A helical minibinder against a DUF3293 protein from Acidithiobacillus

The target is a DUF3293 domain-containing protein from Acidithiobacillus, possibly one domain of the full protein. Its binding site combines a strand surface bearing V34, W94 and W101, the nearby loop residue W59, and a helix displaying L68, W69 and L72. Around these hydrophobic groups lie the target's R65, R70, R73, R76 and D75.

Target sequence: MPSPWQRRTTRKRSVPLPAHTAELISAYQRSSYVCPSLRLNWRIGGSCHGRHGAILGAWNPHSQRQGLWRNLRADRQLERRLRRVGRGAPVTVWGGCASWWEQHYFAAGLDPRTACWLAGAMRQNAWLWLDGRRVFLVCCAE

The starting binder has 65 residues and three helices. Its first helix lies across the hydrophobic surface, while its third passes the target's W69.

Starting sequence: MIFNISLPAMIALVALMKSVLDGKISIDELKDKLKETAKKYGDDNLTEETIDEILKEAEEDKKEE

Predicted structure:
Amino acid sequence: MPSPWQRRTTRKRSVPLPAHTAELISAYQRSSYVCPSLRLNWRIGGSCHGRHGAILGAWNPHSQRQGLWRNLRADRQLERRLRRVGRGAPVTVWGGCASWWEQHYFAAGLDPRTACWLAGAMRQNAWLWLDGRRVFLVCCAE
Amino acid sequence: MIFNISLPAMIALVALMKSVLDGKISIDELKDKLKETAKKYGDDNLTEETIDEILKEAEEDKKEE
Repeated sequence: MPSPWQRRTTRKRSVPLPAHTAELISAYQRSSYVCPSLRLNWRIGGSCHGRHGAILGAWNPHSQRQGLWRNLRADRQLERRLRRVGRGAPVTVWGGCASWWEQHYFAAGLDPRTACWLAGAMRQNAWLWLDGRRVFLVCCAE
Repeated sequence: MIFNISLPAMIALVALMKSVLDGKISIDELKDKLKETAKKYGDDNLTEETIDEILKEAEEDKKEE
């Protein structure tokens, strides 16, 4: 299971995760990623149901709450970028849990290097990679 | 603050707000449509106070443009 951003580091030793980063990873792991149009529900570490590509979001950069209107503007920017670099229109996905939902997009067949770059451009802490078997959390470089 | 809103209600809310951003409906129309959404899905957390906050934030967001 490769982590594309980890292979690009020049550091000689692993960087330990901060305590709040571990809590952030746990929050992702508890989240469901619901795709109503495909009738699919993904979870980190679970089956990707044969799908290949990436799930990306633009809401709440750096996991810091911002206004809903600003989130929706960032969401439109992400959708436009995905239409340009992906294999057509991205599919709406809702990521979250009972207390909080954020809109995301599933981009079928999107290259992981492109997905990583886009997640960074949208100032996201992580994105999801679907390799045809499992769903992986890919953490962005700080 | 949009807490504990059911997923169907959240989907509908965001679709309406995107319609405002696309110029398909006005901000004044949004208020009535959000009330209809809250009634349709029976969501206790999509209250008039929450709707008013969304509308108030739209005015502040518009001024920052």

All structures and binding effects described here are inferred by computation, not observed in experiment.

The first mutant is F3E+L21M+E48D+E57D. Binder F3 rests on target W100, and L21 lies against target W69, L72 and R76. Binder E57 grazes target L68 and W69, while E48 has no lasting contact. The combination improves predicted affinity and becomes the best design so far, with all four substitutions carried forward. E3 forms a salt bridge with target R65, and M21 fits against target W69, L72 and R73; the new aspartates make little or no contact. The added charge pair and the flexible methionine are plausible contributors, but neither is tested alone.

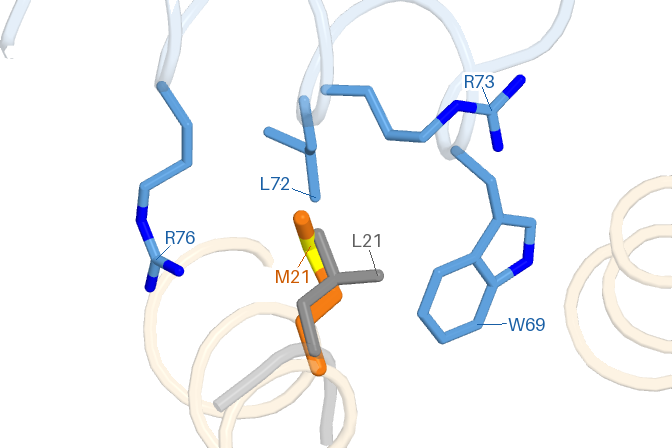
L21M beside target W69, L72, R73 and R76, with the old side chain in gray, the new one in orange and target residues in blue. Here and below, any dashes link polar atoms that lie close in one sampled model; the text goes by what most predictions agree on, which may be fewer bonds.

In L7W+L13M+D22E+I54K, the original L7 sits on target V34, W94 and W101, and L13 brushes target L68. Binder D22 pairs with target R76, and I54 touches target W69. Modelled engagement is greatly reduced relative to the best design so far. W7 and M13 keep the same neighbors, but E22 loses the salt bridge and K54 leaves the interface. These losses may be responsible, as may the bulk of tryptophan in a space that held leucine.

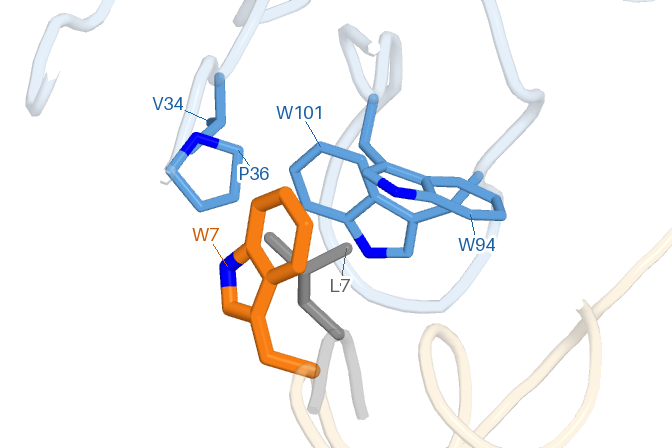
L7W with target V34, P36, W94 and W101.

The mutant N4G+V14T+K18N+I27T alters binder N4, hydrogen-bonded backbone to backbone with target S99, and V14, nestled among target W59, L72 and W94. It also replaces K18, which pairs with target D75 and hydrogen-bonds to target Q103 and Y105, and I27, which touches target W69. The prediction is no appreciable difference, and the mutant is set aside. G4 retains the backbone bond, T14 keeps valine's neighbors, and T27 loses contact. N18 gives up lysine's polar partners for hydrogen bonds to target R76. Threonine probably fits because it shares valine's branched shape, and the D75 salt bridge appears replaceable in this setting.

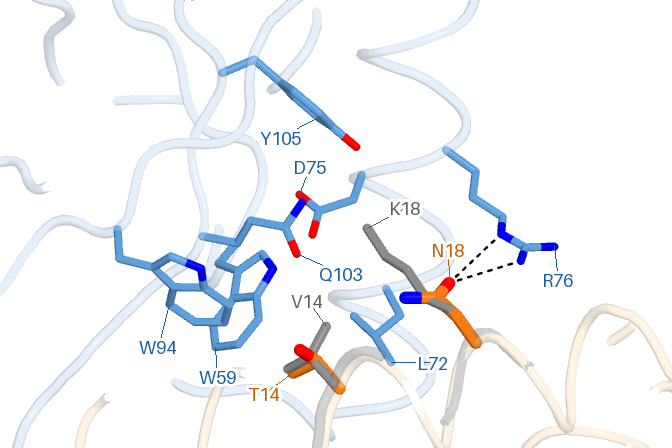
K18N and V14T with target W59, L72, D75, R76, W94, Q103 and Y105.

I5W+I11M+V14M+K18H changes V14 and K18 again, along with binder I11, which lies on target W94, and I5, which skims target A98 and W101. With these introduced, computed affinity falls sharply. W5 remains peripheral and M11 additionally reaches target P36, but M14 loses target L72. H18 bonds to target R76 in place of D75, Q103 and Y105. Since N18 makes a similar exchange without evident cost, the longer side chains at 11 and 14 are reasonable suspects, though unproven.

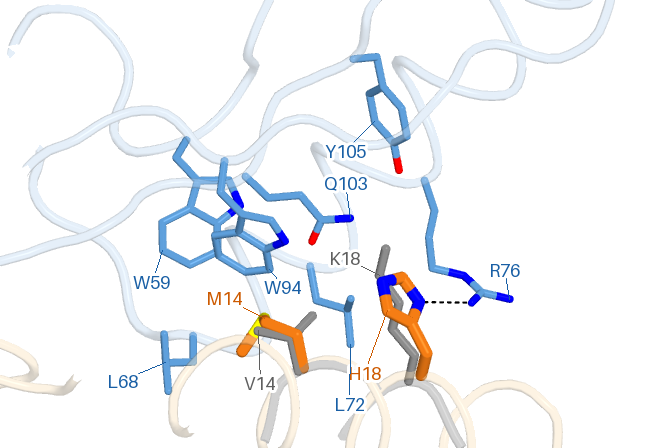
K18H and V14M with target W59, L68, L72, R76, W94, Q103 and Y105.

N4Q lengthens the binder residue that lies against target S99 and bonds to its backbone. This variant shows essentially unchanged predicted binding and is not kept. Q4 preserves the hydrogen bond, although its packing against S99 lapses, as does that of binder M10 against target W59. As with glycine, the main chain seems to supply what matters here.

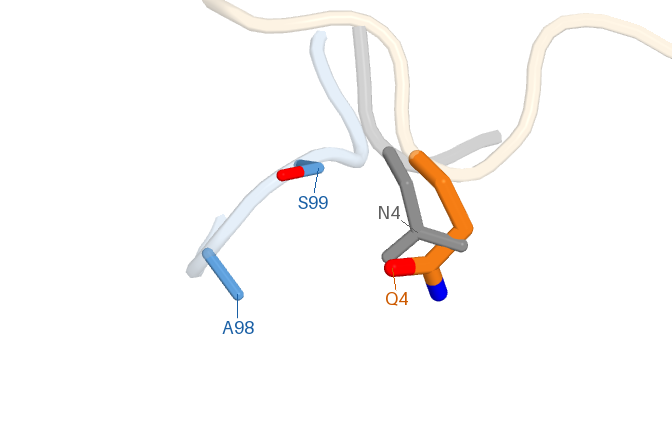
N4Q with target A98 and S99.

V14R places a long, charged side chain where the binder's valine meets target W59, L72 and W94. The substitution weakens predicted affinity. R14 loses target W59 and extends to target Q103, Y105 and D75, taking over the salt bridge from binder K18. The likely cost is that snug hydrophobic packing is traded for a charge pair the binder already had.

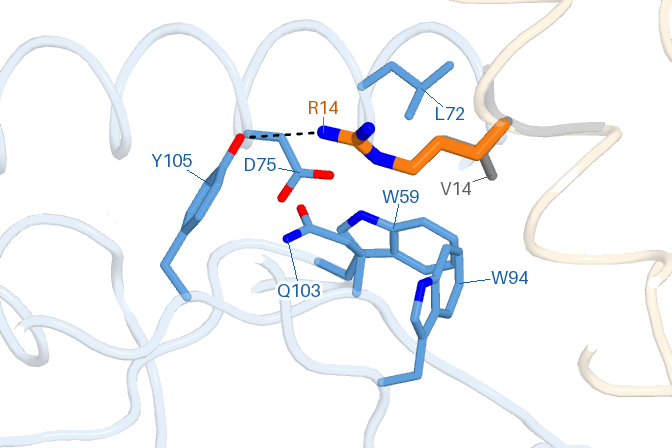
V14R with target W59, L72, D75, W94, Q103 and Y105.

E3D+L7F+L13G+V14L shortens the binder's partner for target R65, removes the leucine that grazes target L68, and enlarges two residues that flank target W94. Computed engagement is far below that of the best design so far. The binder shifts position, D3 no longer pairs with target R65, and F7 loses target V34. L14 keeps its neighbors, but the bonds from binder N4 to target S99 and from K18 to target D75 disappear. Larger core residues may displace the helix, and glycine may destabilize it; the effects cannot be separated.

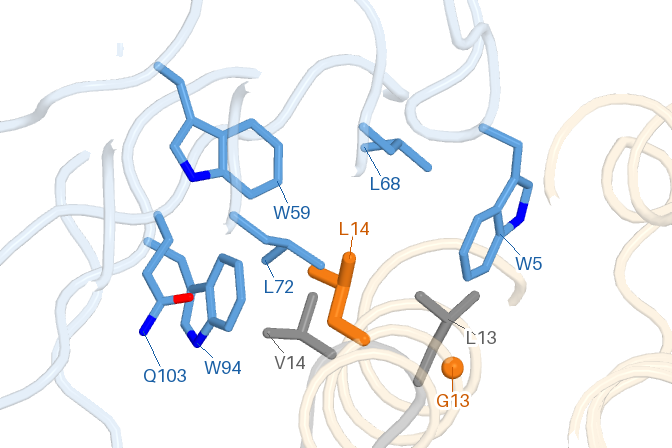
V14L and L13G with target W5, W59, L68, L72, W94 and Q103.

In L13K+M17F+D22S+D57S, the original M17 spans target L68, W69 and L72, and D22 pairs with target R76. Binder L13 and D57 lightly touch target L68 and W69, respectively. The predicted verdict is much worse. F17 retains methionine's partners and K13 leans on target L68, but neither serine holds a contact. Binder E3 also loses target R65, and the backbone bond to target S99 passes from N4 to I5. Removing two acids while adding a lysine probably suits this arginine-rich surface poorly, and the rigid phenyl ring may add strain.

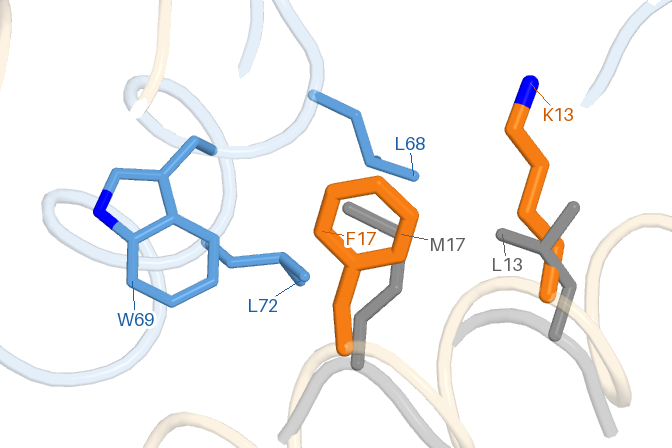
M17F and L13K with target L68, W69 and L72.

E3H+M21V+D22I+I54Y replaces the binder's partners for target R65 and R76, together with M21 and I54, which both touch target W69. With this set in place, modelled affinity drops steeply. Both salt bridges vanish, as does the backbone bond to target S99. V21 reaches only target W69, and Y54 moves to target L68. Lost charge pairing and thinner coverage of the target helix could each contribute.

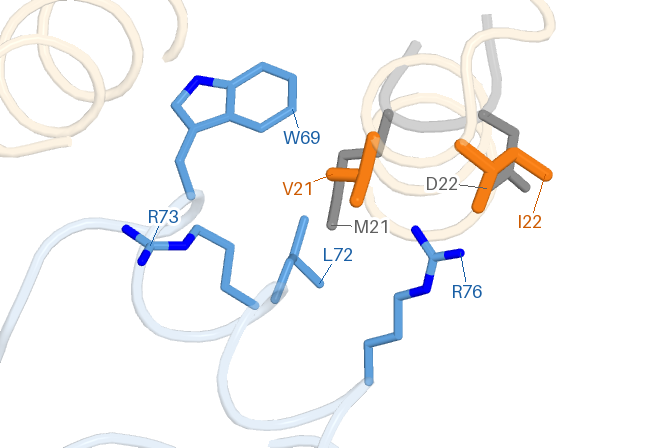
M21V and D22I with target W69, L72, R73 and R76.

I27M alters a residue in the binder's second helix that rests against target W69. The variant shows about the same predicted binding and is not retained. M27 touches the same ring, and given the earlier tolerance of threonine, this contact is probably minor.

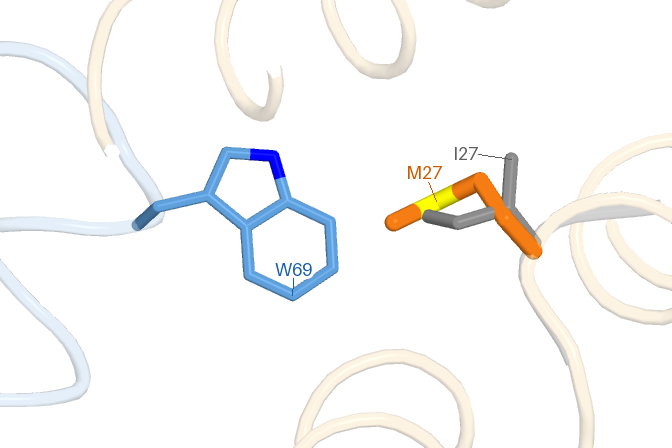
I27M with target W69.

V14P substitutes the binder valine lying between target W59, L72 and W94. It lowers predicted affinity. P14 touches the same residues, so the contacts alone offer no explanation. Proline lacks the amide hydrogen needed for helical hydrogen bonding and may distort the first helix.

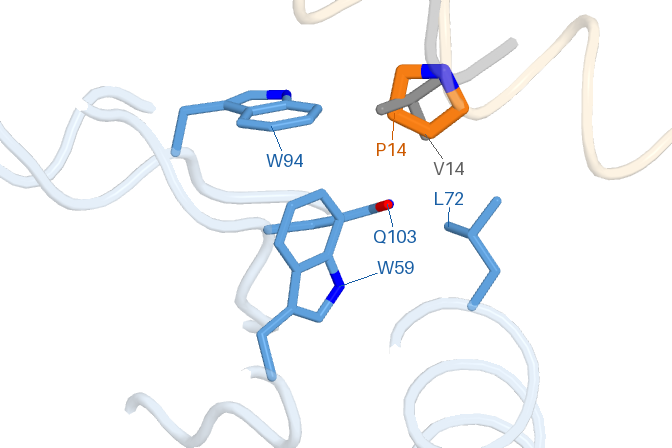
V14P with target W59, L72, W94 and Q103.

D57E restores the starting residue at a binder position that only brushes target W69. Modelled engagement is comparable to that of the best design so far, which keeps D57. The glutamate lightly touches target G67, L68 and W69. This suggests that E57D contributes little to the first mutant's gain.

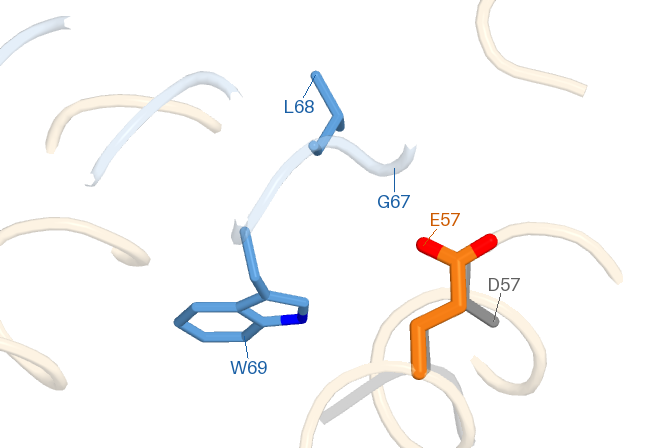
D57E with target G67, L68 and W69.

D61E extends a binder aspartate that lies on target W69 and pairs with target R73. The computed result is no real difference, and the substitution is dropped. E61 forms salt bridges with both target R70 and R73. The added pairing may be too exposed to water to repay the cost of ordering a longer side chain.

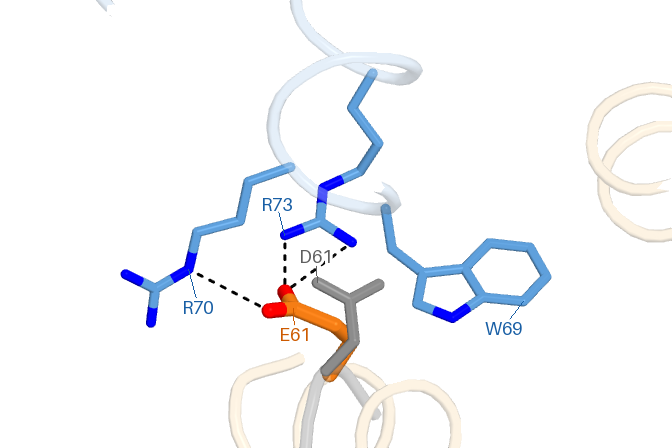
D61E with target W69, R70 and R73.

E64Q neutralizes the binder's partner for target R70. With it introduced, predicted affinity holds steady, and E64 stays. Q64 hydrogen-bonds to target R70 and R73, so the charge itself appears dispensable.

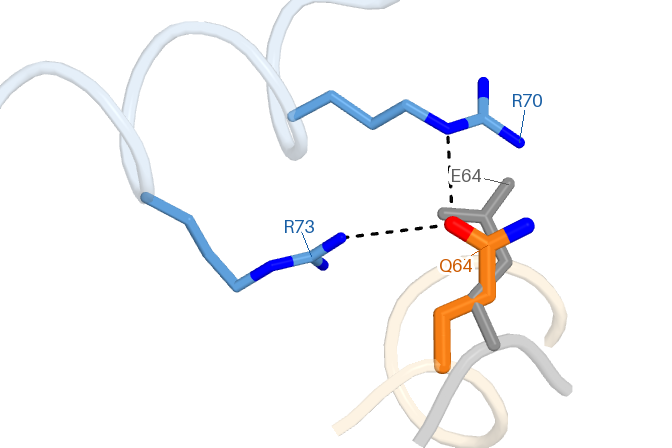
E64Q with target R70 and R73.

E64A reduces the same partner of target R70 to a methyl group. This variant shows unchanged modelled binding and is likewise set aside. A64 makes only glancing contact with target R70 and R73, implying that even hydrogen bonds add little at this position.

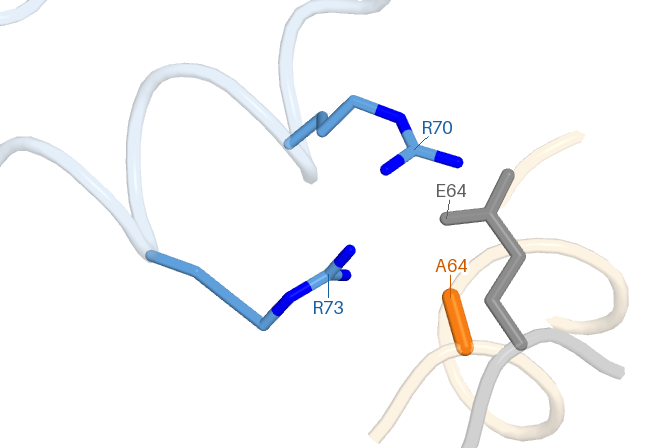
E64A with target R70 and R73.

D61G removes the binder side chain that touches target W69 and pairs with target R73. It improves predicted affinity and is carried forward in the best design so far. The salt bridge is gone, but the G61 backbone hydrogen-bonds to target W69, and binder D57 now settles against target G67 and L68. Binder I27 loses target W69, and K18 loses target Y105. Glycine probably lets the third helix approach the target in a way that neither aspartate nor glutamate permits.

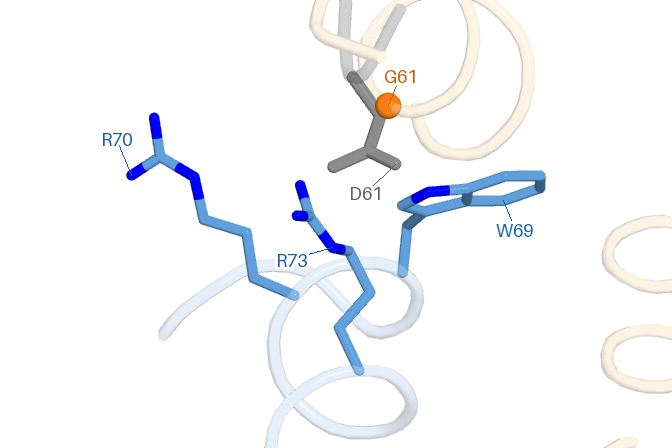
D61G with target W69, R70 and R73.

I2L+N4G+S26T+I27T changes binder I2, which touches target L68, and N4, which bonds to target S99; S26 and I27 have no lasting contact at this stage. Computed engagement is similar to that of the best design so far, and the mutant is not adopted. L2 adds a contact with target W100, G4 keeps the backbone bond, and both threonines stay clear of the target. These positions seem permissive.

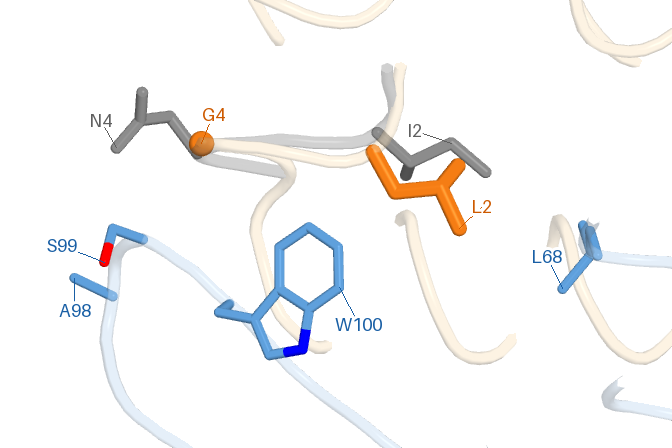
I2L and N4G with target L68, A98, S99 and W100.

The best design overall is F3E+L21M+E48D+E57D+D61G. It is predicted to bind far better than the starting design, with a confidently modelled interface.

Final sequence: MIENISLPAMIALVALMKSVMDGKISIDELKDKLKETAKKYGDDNLTDETIDEILKDAEEGKKEE

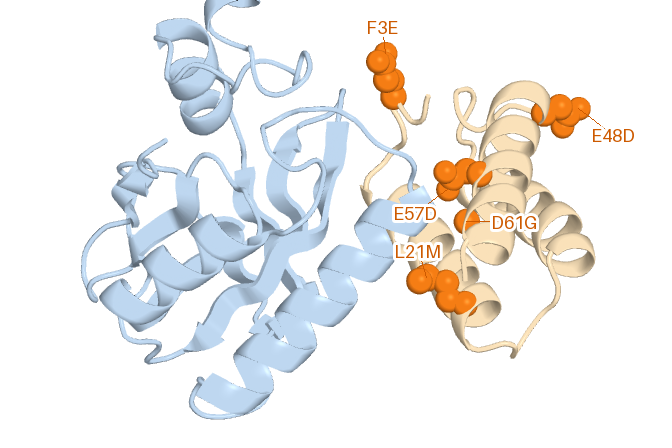
The final complex, with the target in pale blue, the binder in pale orange and side chains that differ from the start as orange spheres.

The predictions favor a hydrophobic helical face, with binder L7, M10, I11 and V14 covering the tryptophan-rich surface around target W94, and M17, V20 and M21 covering the target helix around W69. Position 14 appears to need a compact, helix-compatible residue: valine or threonine fits, whereas arginine and proline are disfavored. Larger or longer residues at 7, 11, 14 and 17 also accompany predicted losses, though apart from V14R only in combinations.

At the rim, the predictions favor keeping binder E3 and D22 opposite target R65 and R76, again on evidence from combined substitutions. Position 4 contributes mainly its backbone, position 18 can be lysine or apparently asparagine, and positions 27 and 64 tolerate varied side chains. At 61, glycine is preferred to either acid, suggesting that a close backbone approach to target W69 is worth more than salt bridges to R70 and R73.